# A nanobody on the strands of an archaeal DUF424 protein

A phenylalanine sits on one strand of our target, a DUF424 family protein from Archaea, and all three binding loops of the starting nanobody reach toward its ring. What kinds of side chain belong around it? Every structure and outcome discussed here is computed, and none comes from an experiment.

The target sequence: MQKEKFIAWLKQFSHPVGHTIAACDLPLLGRTLTLNSNGKEISVNAGFYGGKKVTKDELIFHLKRGDFLNLIGQEVVTTAEEIGAAHKESKVFLSSENDEEVPHVQVYKMKI

The starting nanobody: EVQLVESGGGLVQAGGSLRLSCVASGIILNNFAMAWYRQPPGNERDWVATILPDGTHYADSVKGRFTVSRDNAKNTLYLQMNSLEPEDTATYYCWDLLTGIWGQGTLVTVSS

Folding the sequences together gives this model.
């Protein structure tokens, strides 16, 4: 049980009012997806999502401590929903070139 | 593509006022977690103010003089700057906390 299986890319941004966690599923980094609601292209930008590879346990650690979450992909979004960091009704859907549906969620945690 | 465009900078005398605008263009916008930063000539970017759904936050150096607001109908973030001082001279940037996107900046010069 000491094997590490990476499931996501993760980058953290620190600023005075909190920390942003940007994370995406491993296969998604650098891809361009299409927002289902209006057809516009969304880039899974390596400069924003492409920090380090993380295991599921590491992802959960950051999701719990982050104040703002920007998550893209089935693995990272499902994990956030499972731990209560994201509400299931908050996600939107993107499409890949192969018509694969990709969930995306942005979370602002209440501080007051 | 998502872009942030600042405007409203210029030359103003000390004691004067100026209002900066930041217009978001693109398909994923978060008008609820945005910040203003400034970069004085030859210096690093400094945090100025942040607007969140539950309130606004200001750097000590601008409290009481600067006010952040937003106009959802125009998809625009504002920075009202009053009682300007020469040390407020800087390039002002808006930044989206949830996408990590910076604007190109608008220059404010305060003369004595």
């Amino acid at each position: 049980m000491q094997k590490e299986k990476f499931i996501a890319w993760l980058k953290q941004f620190s600023h005075p009012v909190g920390h942003t966690i940007a994370a995406c599923d491993l296969p998604l980094l650098g891809r361009t997806l299409t927002l289902n609601s209006n057809g516009k292209e969304i880039s899974v930008n390596a400069g924003f999502y492409g920090g380090k590879k993380v295991t599921k346990d590491e992802l959960i650690f950051h999701l719990k401590r982050g104040d703002f979450l920007n998550l893209i992909g089935q693995e990272v979004v499902t994990t956030a929903e499972e731990i209560g960091a994201a509400h299931k009704e908050s996600k939107v859907f993107l499409s890949s070139e192969n018509d694969e549906e990709v969930p995306h969620v942005q979370v602002y945690k209440m501080k007051i | 593509e998502v872009q942030l465009v600042e405007s409203g900078g210029g030359l103003v005398q000390a004691g004067g006022s100026l209002r900066l605008s930041c217009v978001a263009s693109g398909i994923i916008l978060n008008n609820f977690a945005m910040a203003w930063y400034r970069q004085p000539p030859g210096n690093e970017r400094d945090w100025v103010a942040t607007i969140l759904p539950d309130g606004t936050h200001y750097a000590d150096s601008v409290k009481g003089r600067f006010t952040v607001s937003r106009d959802n109908a125009k998809n625009t973030l504002y920075l009202q700057m009053n009682s300007l001082e020469p040390e407020d001279t800087a390039t002002y940037y808006c930044w989206d906390l949830l996408t990590g996107i910076w604007g190109q900046g608008t220059l404010v010069t305060v003369s004595s």

Numbering runs sequentially along each chain, without an antibody scheme. That phenylalanine is the target's F68, and the nanobody meets it with A33 in CDR1, L52 in CDR2, and L97 and L98 in CDR3. Each step mutates the nanobody and is compared with the best design so far.

## CDR1 and CDR2 on the flanks

Is I to F at position 27, in CDR1, tolerated without loss of predicted affinity? Yes, and predicted affinity even improves. The isoleucine lies against the target's L35, K40 and I42, whereas the phenylalanine keeps only L35. A flat, nonpolar ring is a reasonable partner for leucine, but the narrower contact does not explain the gain. We carry F27 forward.

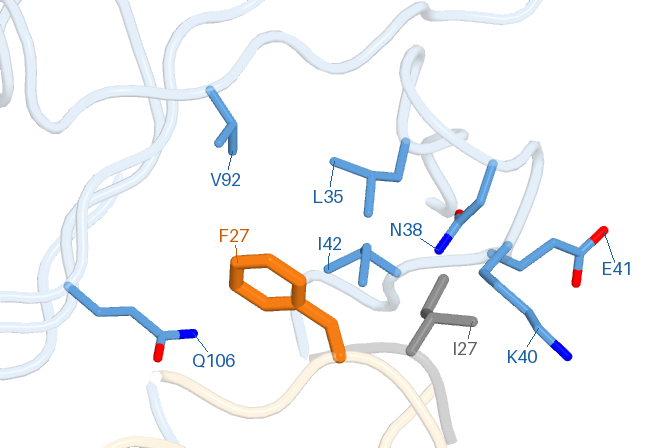
I to F at position 27 near the target's L35, K40 and I42, with the old side chain gray, the new one orange and target residues blue. Throughout, dashed lines are the polar contacts of just the one model drawn; the discussion ignores those that don't recur across predictions.

Suppose a colleague thinks that D to M at position 54, in CDR2, weakens predicted binding. Would you agree? The prediction does: binding is weaker. In the best design so far, the aspartate forms a hydrogen bond with the target's Y108. Methionine gives that up and rests against the target's M110, and this nonpolar contact seems a poor exchange for the polar one. D54 stays.

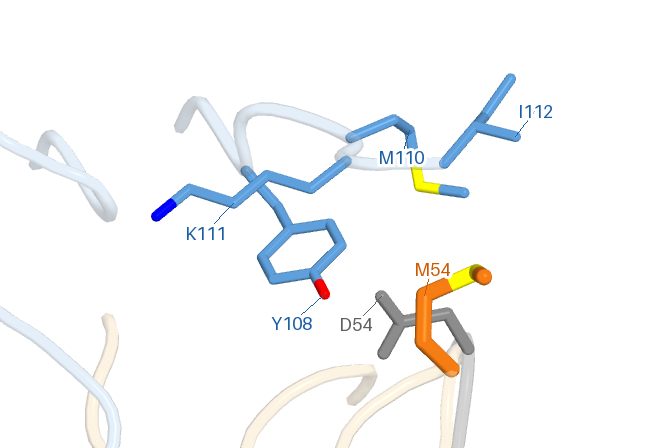
D to M at position 54, beside the target's Y108, M110, K111 and I112.

## Around the target's F68 and Y108

With P to L at position 53, W to Y at 95, and L to R at both 97 and 98, does the modelled nanobody hold on as well as before? No, far less well, and it finds no reliable placement. Previously, its P53 meets the target's Y108, W95 meets F13 and H15, and both leucines lie against F68. Two positive charges plausibly suit that nonpolar patch badly, but we cannot divide the blame among four mutations. None is kept.

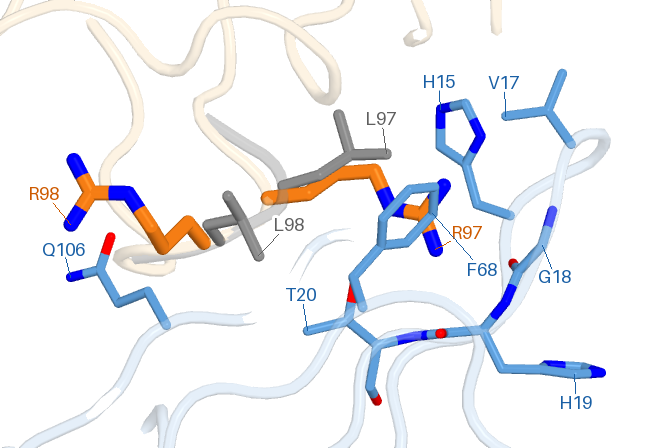
L to R at positions 97 and 98, with the variant laid onto the earlier design's pose near the target's H15, T20 and F68.

Will L to Q at position 97, by itself, strengthen predicted binding? No, it is predicted to weaken greatly. The leucine touches the target's H15 and F68 while its backbone forms a hydrogen bond with T20. With glutamine, the model cannot place the nanobody with confidence. Glutamine has the same backbone, so the likely problem is a polar amide where a nonpolar side chain fits between two rings. We retain L97.

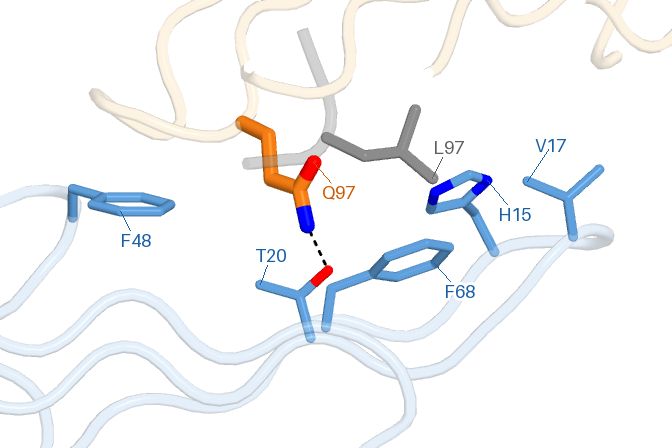
L to Q at position 97, among the target's H15, T20 and F68.

Can the nanobody take A to L at position 33 together with T to F at 50 without losing predicted affinity? No, the predicted loss is large. Its A33 sits against the target's F68, and its T50 against V17 in a target loop, but the variant has no dependable binding arrangement. Both replacements are bulkier, so crowding is a reasonable guess, though either could be responsible. The smaller residues remain.

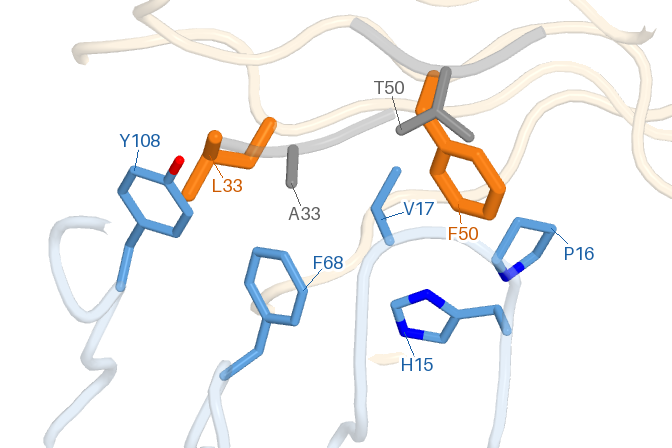
A to L at position 33 and T to F at 50, near the target's V17 and F68.

Now take L to F at position 52, P to M at 53, L to F at 98 and G to E at 100. Is our colleague right to expect poorer binding? Yes, the prediction is much poorer. Beforehand, the nanobody's L52 spans the target's F68 and Y108, P53 touches Y108, L98 lies on F68, and G100 only grazes F48. Afterward, no position on the target is convincing. Bulk, charge and loop flexibility all change together, so no single mutation can be blamed, and the set is dropped.

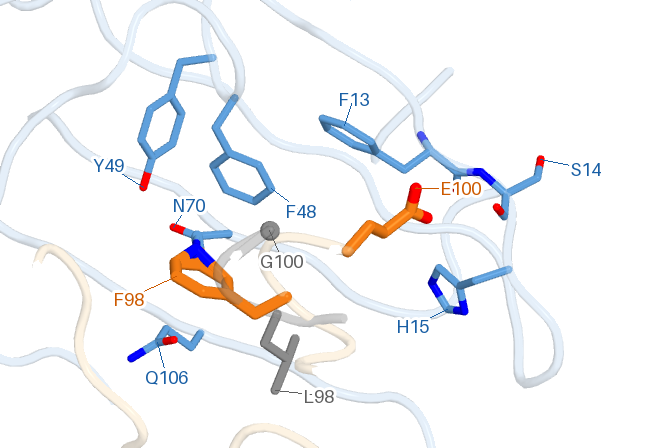
L to F at position 98 and G to E at 100, near the target's F13, F48, N70 and Q106.

With only P to V at position 53, does the nanobody keep its predicted grip? No, it is predicted to hold on less well. Proline rests on the target's Y108, while valine meets M110 instead, and the nanobody's F32 and A33 pick up contact with Y108. Those additions evidently do not compensate. Proline stacks well on aromatic rings and restrains a loop, and either property may matter here. P53 stays.

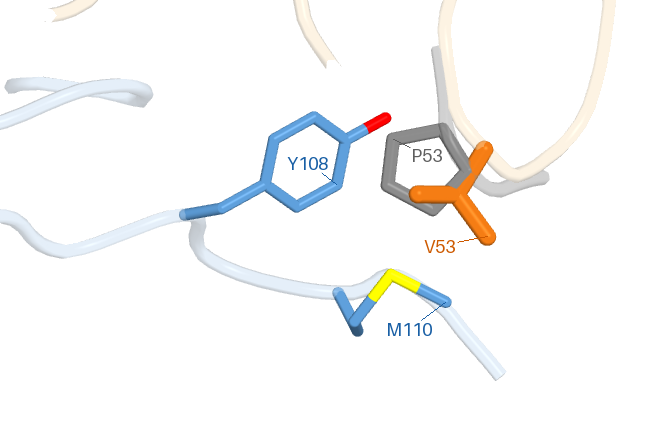
P to V at position 53, beside the target's Y108 and M110.

Will D to A at position 54 let the nanobody engage the target more strongly in the model? No, less strongly. The hydrogen bond to the target's Y108 disappears, and alanine merely brushes Y108, M110 and I112. A long nonpolar side chain and a short one have both fallen short here, which suggests that aspartate's polar group is what counts. We keep it.

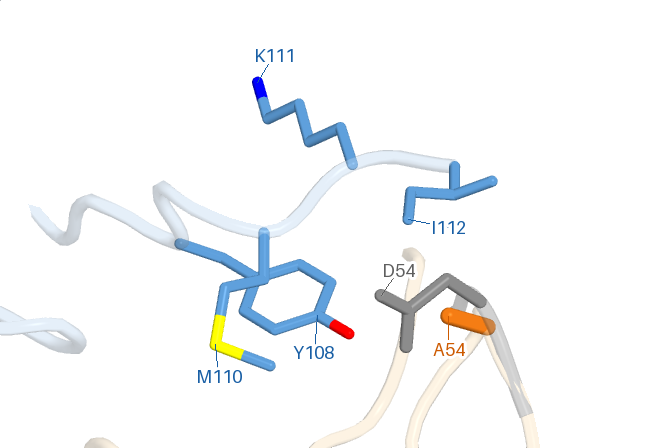
D to A at position 54, near the target's Y108, M110 and I112.

Are L to P at position 98 and T to P at 99 tolerated in the prediction? No, computed affinity falls steeply, and the docking becomes uncertain. The nanobody's L98 normally touches the target's F68 and bonds through its backbone to N70, while T99 only skims F48, N70 and Q106. Proline has no backbone NH to donate, and two in a row could force CDR3 out of shape. Neither is adopted.

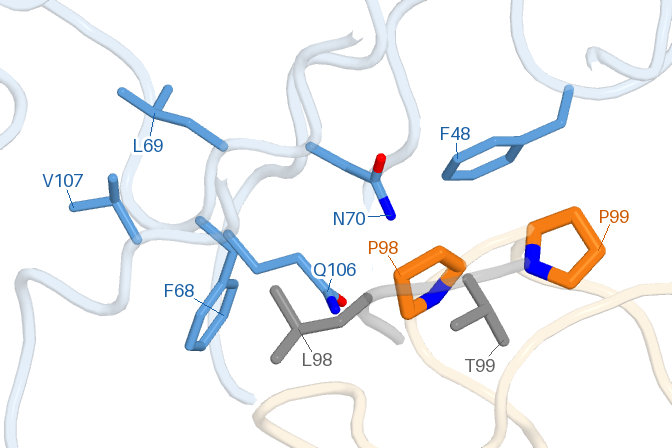
L to P at position 98 and T to P at 99, near the target's F48, F68, N70 and Q106.

What about L to R at position 97 alone: is it true, as our colleague suspects, that predicted binding suffers? Yes, severely. Leucine's contacts with the target's H15, F68 and T20 give way to a complex the model cannot settle. This mutation is therefore enough to cause a loss like that of the earlier four-mutation variant. Together with glutamine, it suggests a spot that rejects polar side chains, charged or neutral. L97 remains.

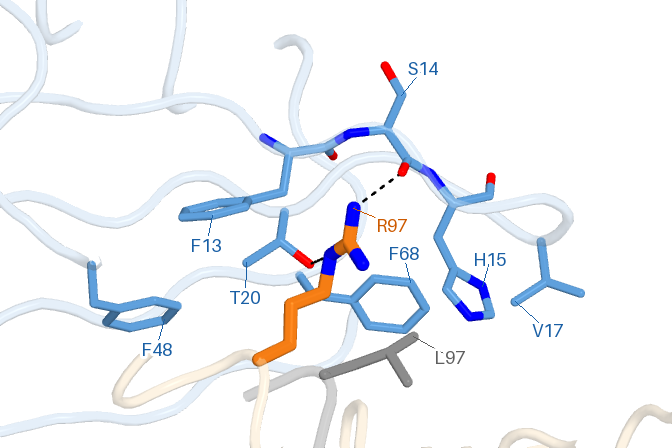
L to R at position 97, among the target's H15, V17, T20 and F68.

## CDR1 beside the target's L35 and Q106

After L to W at position 29, does the modelled nanobody still hold on as well? Yes, about as well. Leucine leans on the target's Q106, whereas tryptophan finds no lasting partner, and the nanobody's F32 gains contact with the target's Y108. The large ring seems to be accommodated without being used. The best design so far is unchanged.

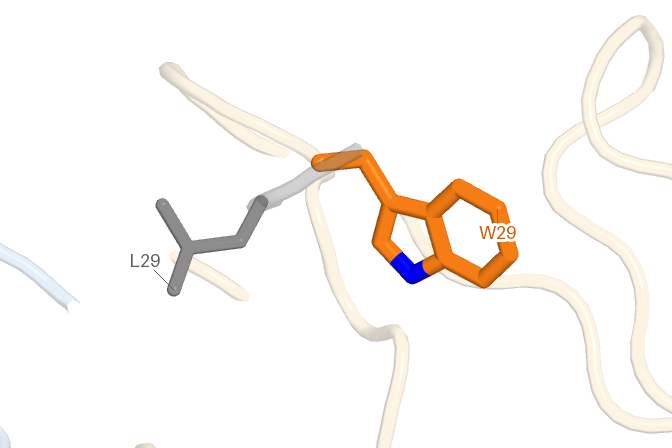
L to W at position 29, with the old binder laid onto the new pose and no target residue close enough to draw.

Will L to S at position 29 make the predicted engagement stronger? No, it is about the same. The small, polar serine hardly reaches the target's Q106, and the nanobody's A33 loses its contact with F68. Since very different replacements make little difference, leucine probably contributes little here. We continue with L29 in place.

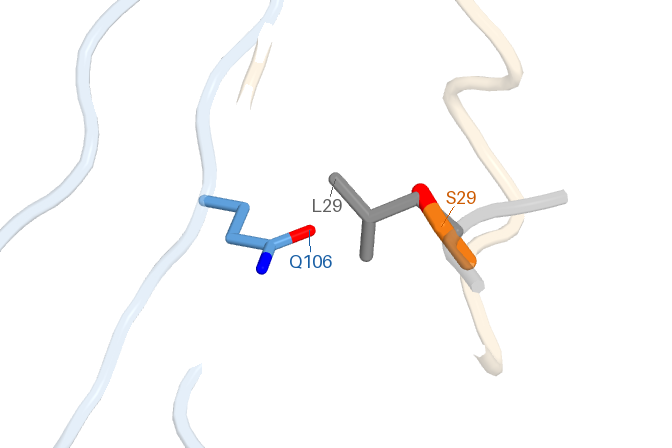
L to S at position 29, beside the target's Q106.

Does predicted affinity survive F to E at position 27, N to L at 31, A to L at 35 and L to N at 97? No, it drops sharply, with no trustworthy placement left. Before the change, the nanobody's F27 touches the target's L35, its N31 and A35 have no steady partners, and its L97 lies against H15 and F68. Asparagine at 97 is a natural suspect, given the other polar residues tried there, but this step does not isolate it. All four are discarded.

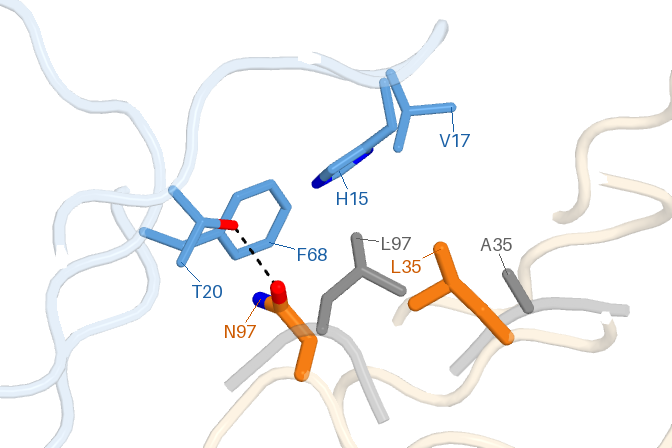
L to N at position 97 and A to L at 35, with the target's H15, T20 and F68.

Our colleague thinks F to Y at position 27 makes predicted binding poorer. What is your opinion? It is actually predicted to be stronger. Tyrosine keeps phenylalanine's contact with the target's L35, adds I42, and forms a hydrogen bond with H104. The likely benefit is that the ring still covers nonpolar side chains while the added hydroxyl finds a polar partner. Y27 joins the best design so far.

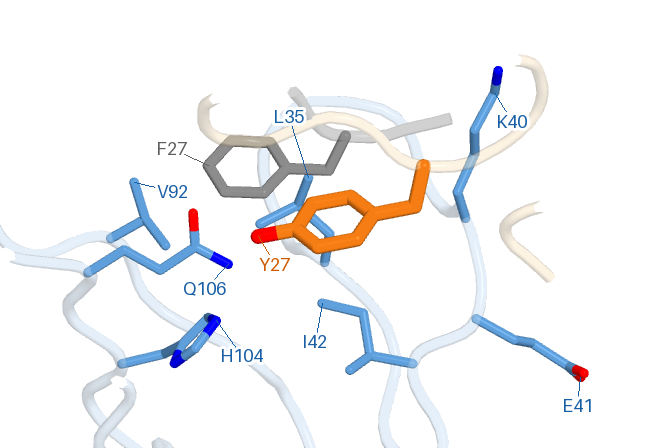
F to Y at position 27, among the target's L35, I42 and H104.

## The loops across the target's strands

With L to F at position 29, L to V at 52, L to F at 98 and G to Q at 100, does the predicted hold remain as good? Yes, and it is even better, so all four go forward.

At this stage the nanobody's L29 touches the target's V92 and Q106, and F29 extends that to H104 and V105. V52 keeps the target's F68 and Y108 but gives up V17. F98 retains the target's F68 and Q106 and the backbone bond to N70, while adding V107 and Y108. Where glycine only grazes the target's helical F48, Q100 lies against both F48 and F13. Elsewhere, the nanobody's D54 gains packing against Y108 and M110 and a hydrogen bond to the backbone of K111, while its W95 loses the target's F13.

Broader coverage of the strands plausibly helps, though no one mutation earns the credit. F98 also appeared in a much poorer variant, so its companions matter.

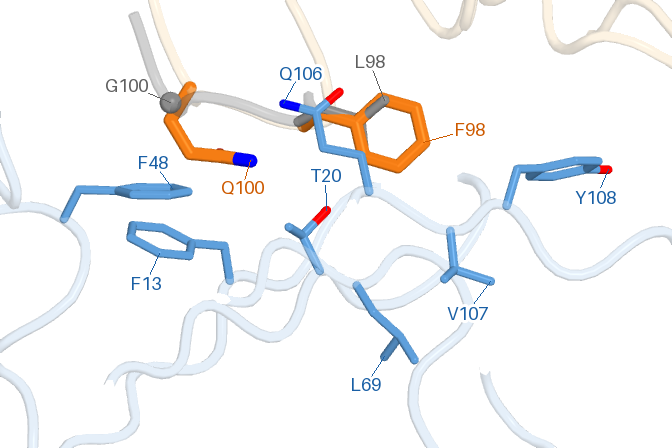
L to F at position 98 and G to Q at 100, near the target's F13, F48, Q106, V107 and Y108.

Will M to R at position 34, in CDR1, let the nanobody engage more strongly? Yes, according to the prediction. Yet neither side chain has a steady contact with the target. The new contact lies elsewhere, a hydrogen bond from the nanobody's E1 to the backbone of the target's S43. The effect may be indirect, and the contacts do not establish its cause. R34 is carried forward.

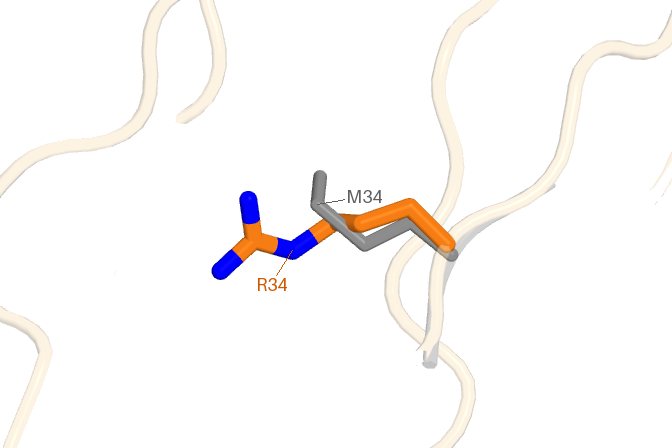
M to R at position 34, with no target residue close enough to draw.

Are Y to S at position 27 and W to F at 95 tolerated without loss of predicted affinity? Yes, and predicted affinity rises. By now the nanobody's Y27 has no steady target contact, and serine has none either. F95 touches the target's H15 just as tryptophan does, and the nanobody's Q100 gains a hydrogen bond to that histidine. The smaller ring may leave room for this bond, but the two mutations are not tested apart. Both are kept.

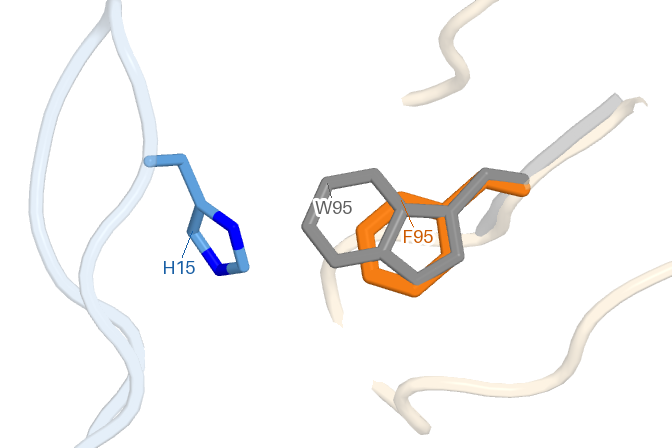
W to F at position 95, beside the target's H15.

## What this target asks of a binder

That last variant is the best overall, with a confidently modelled interface and predicted binding far better than at the start. It carries S27, F29, R34, V52, F95, F98 and Q100.

The final sequence: EVQLVESGGGLVQAGGSLRLSCVASGSIFNNFARAWYRQPPGNERDWVATIVPDGTHYADSVKGRFTVSRDNAKNTLYLQMNSLEPEDTATYYCFDLFTQIWGQGTLVTVSS

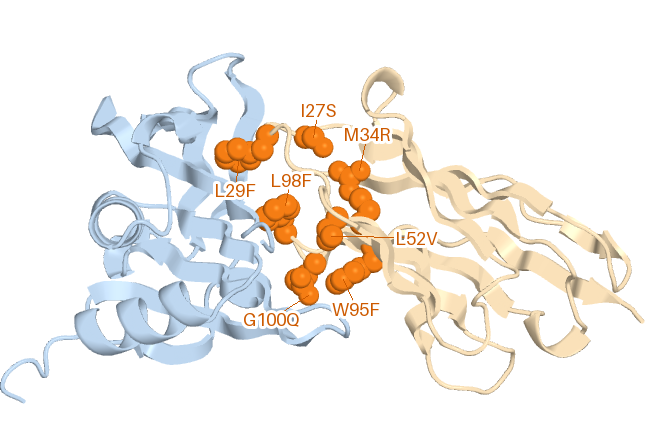
The whole final complex, with the target pale blue, the binder pale orange and the side chains that differ from the start as orange spheres.

The predictions favor nonpolar cover for the target's F68, supplied by the nanobody's A33, V52, L97 and F98. The evidence is clearest for leucine at 97, and the backbones at 97 and 98 also bond to the target's T20 and N70. Beside the target's Y108, they favor proline at 53 and a hydrogen-bonding aspartate at 54.

Around this centre, the favored design sets an aromatic F95 and a polar Q100 against the target's H15, and F29 against V92 and H104 through Q106, although these arrive only in combinations. Its I28 covers the target's L35 and I42, while W47, T50 and H57 meet the loop at P16 and V17. Position 27 depends on context: rings help early, but serine serves once the contact has gone.

Above all, the predictions argue against polar or charged side chains at 97. They also disfavor nonpolar replacements at 54, valine at 53, paired prolines at 98 and 99, and enlarging 33 and 50 together.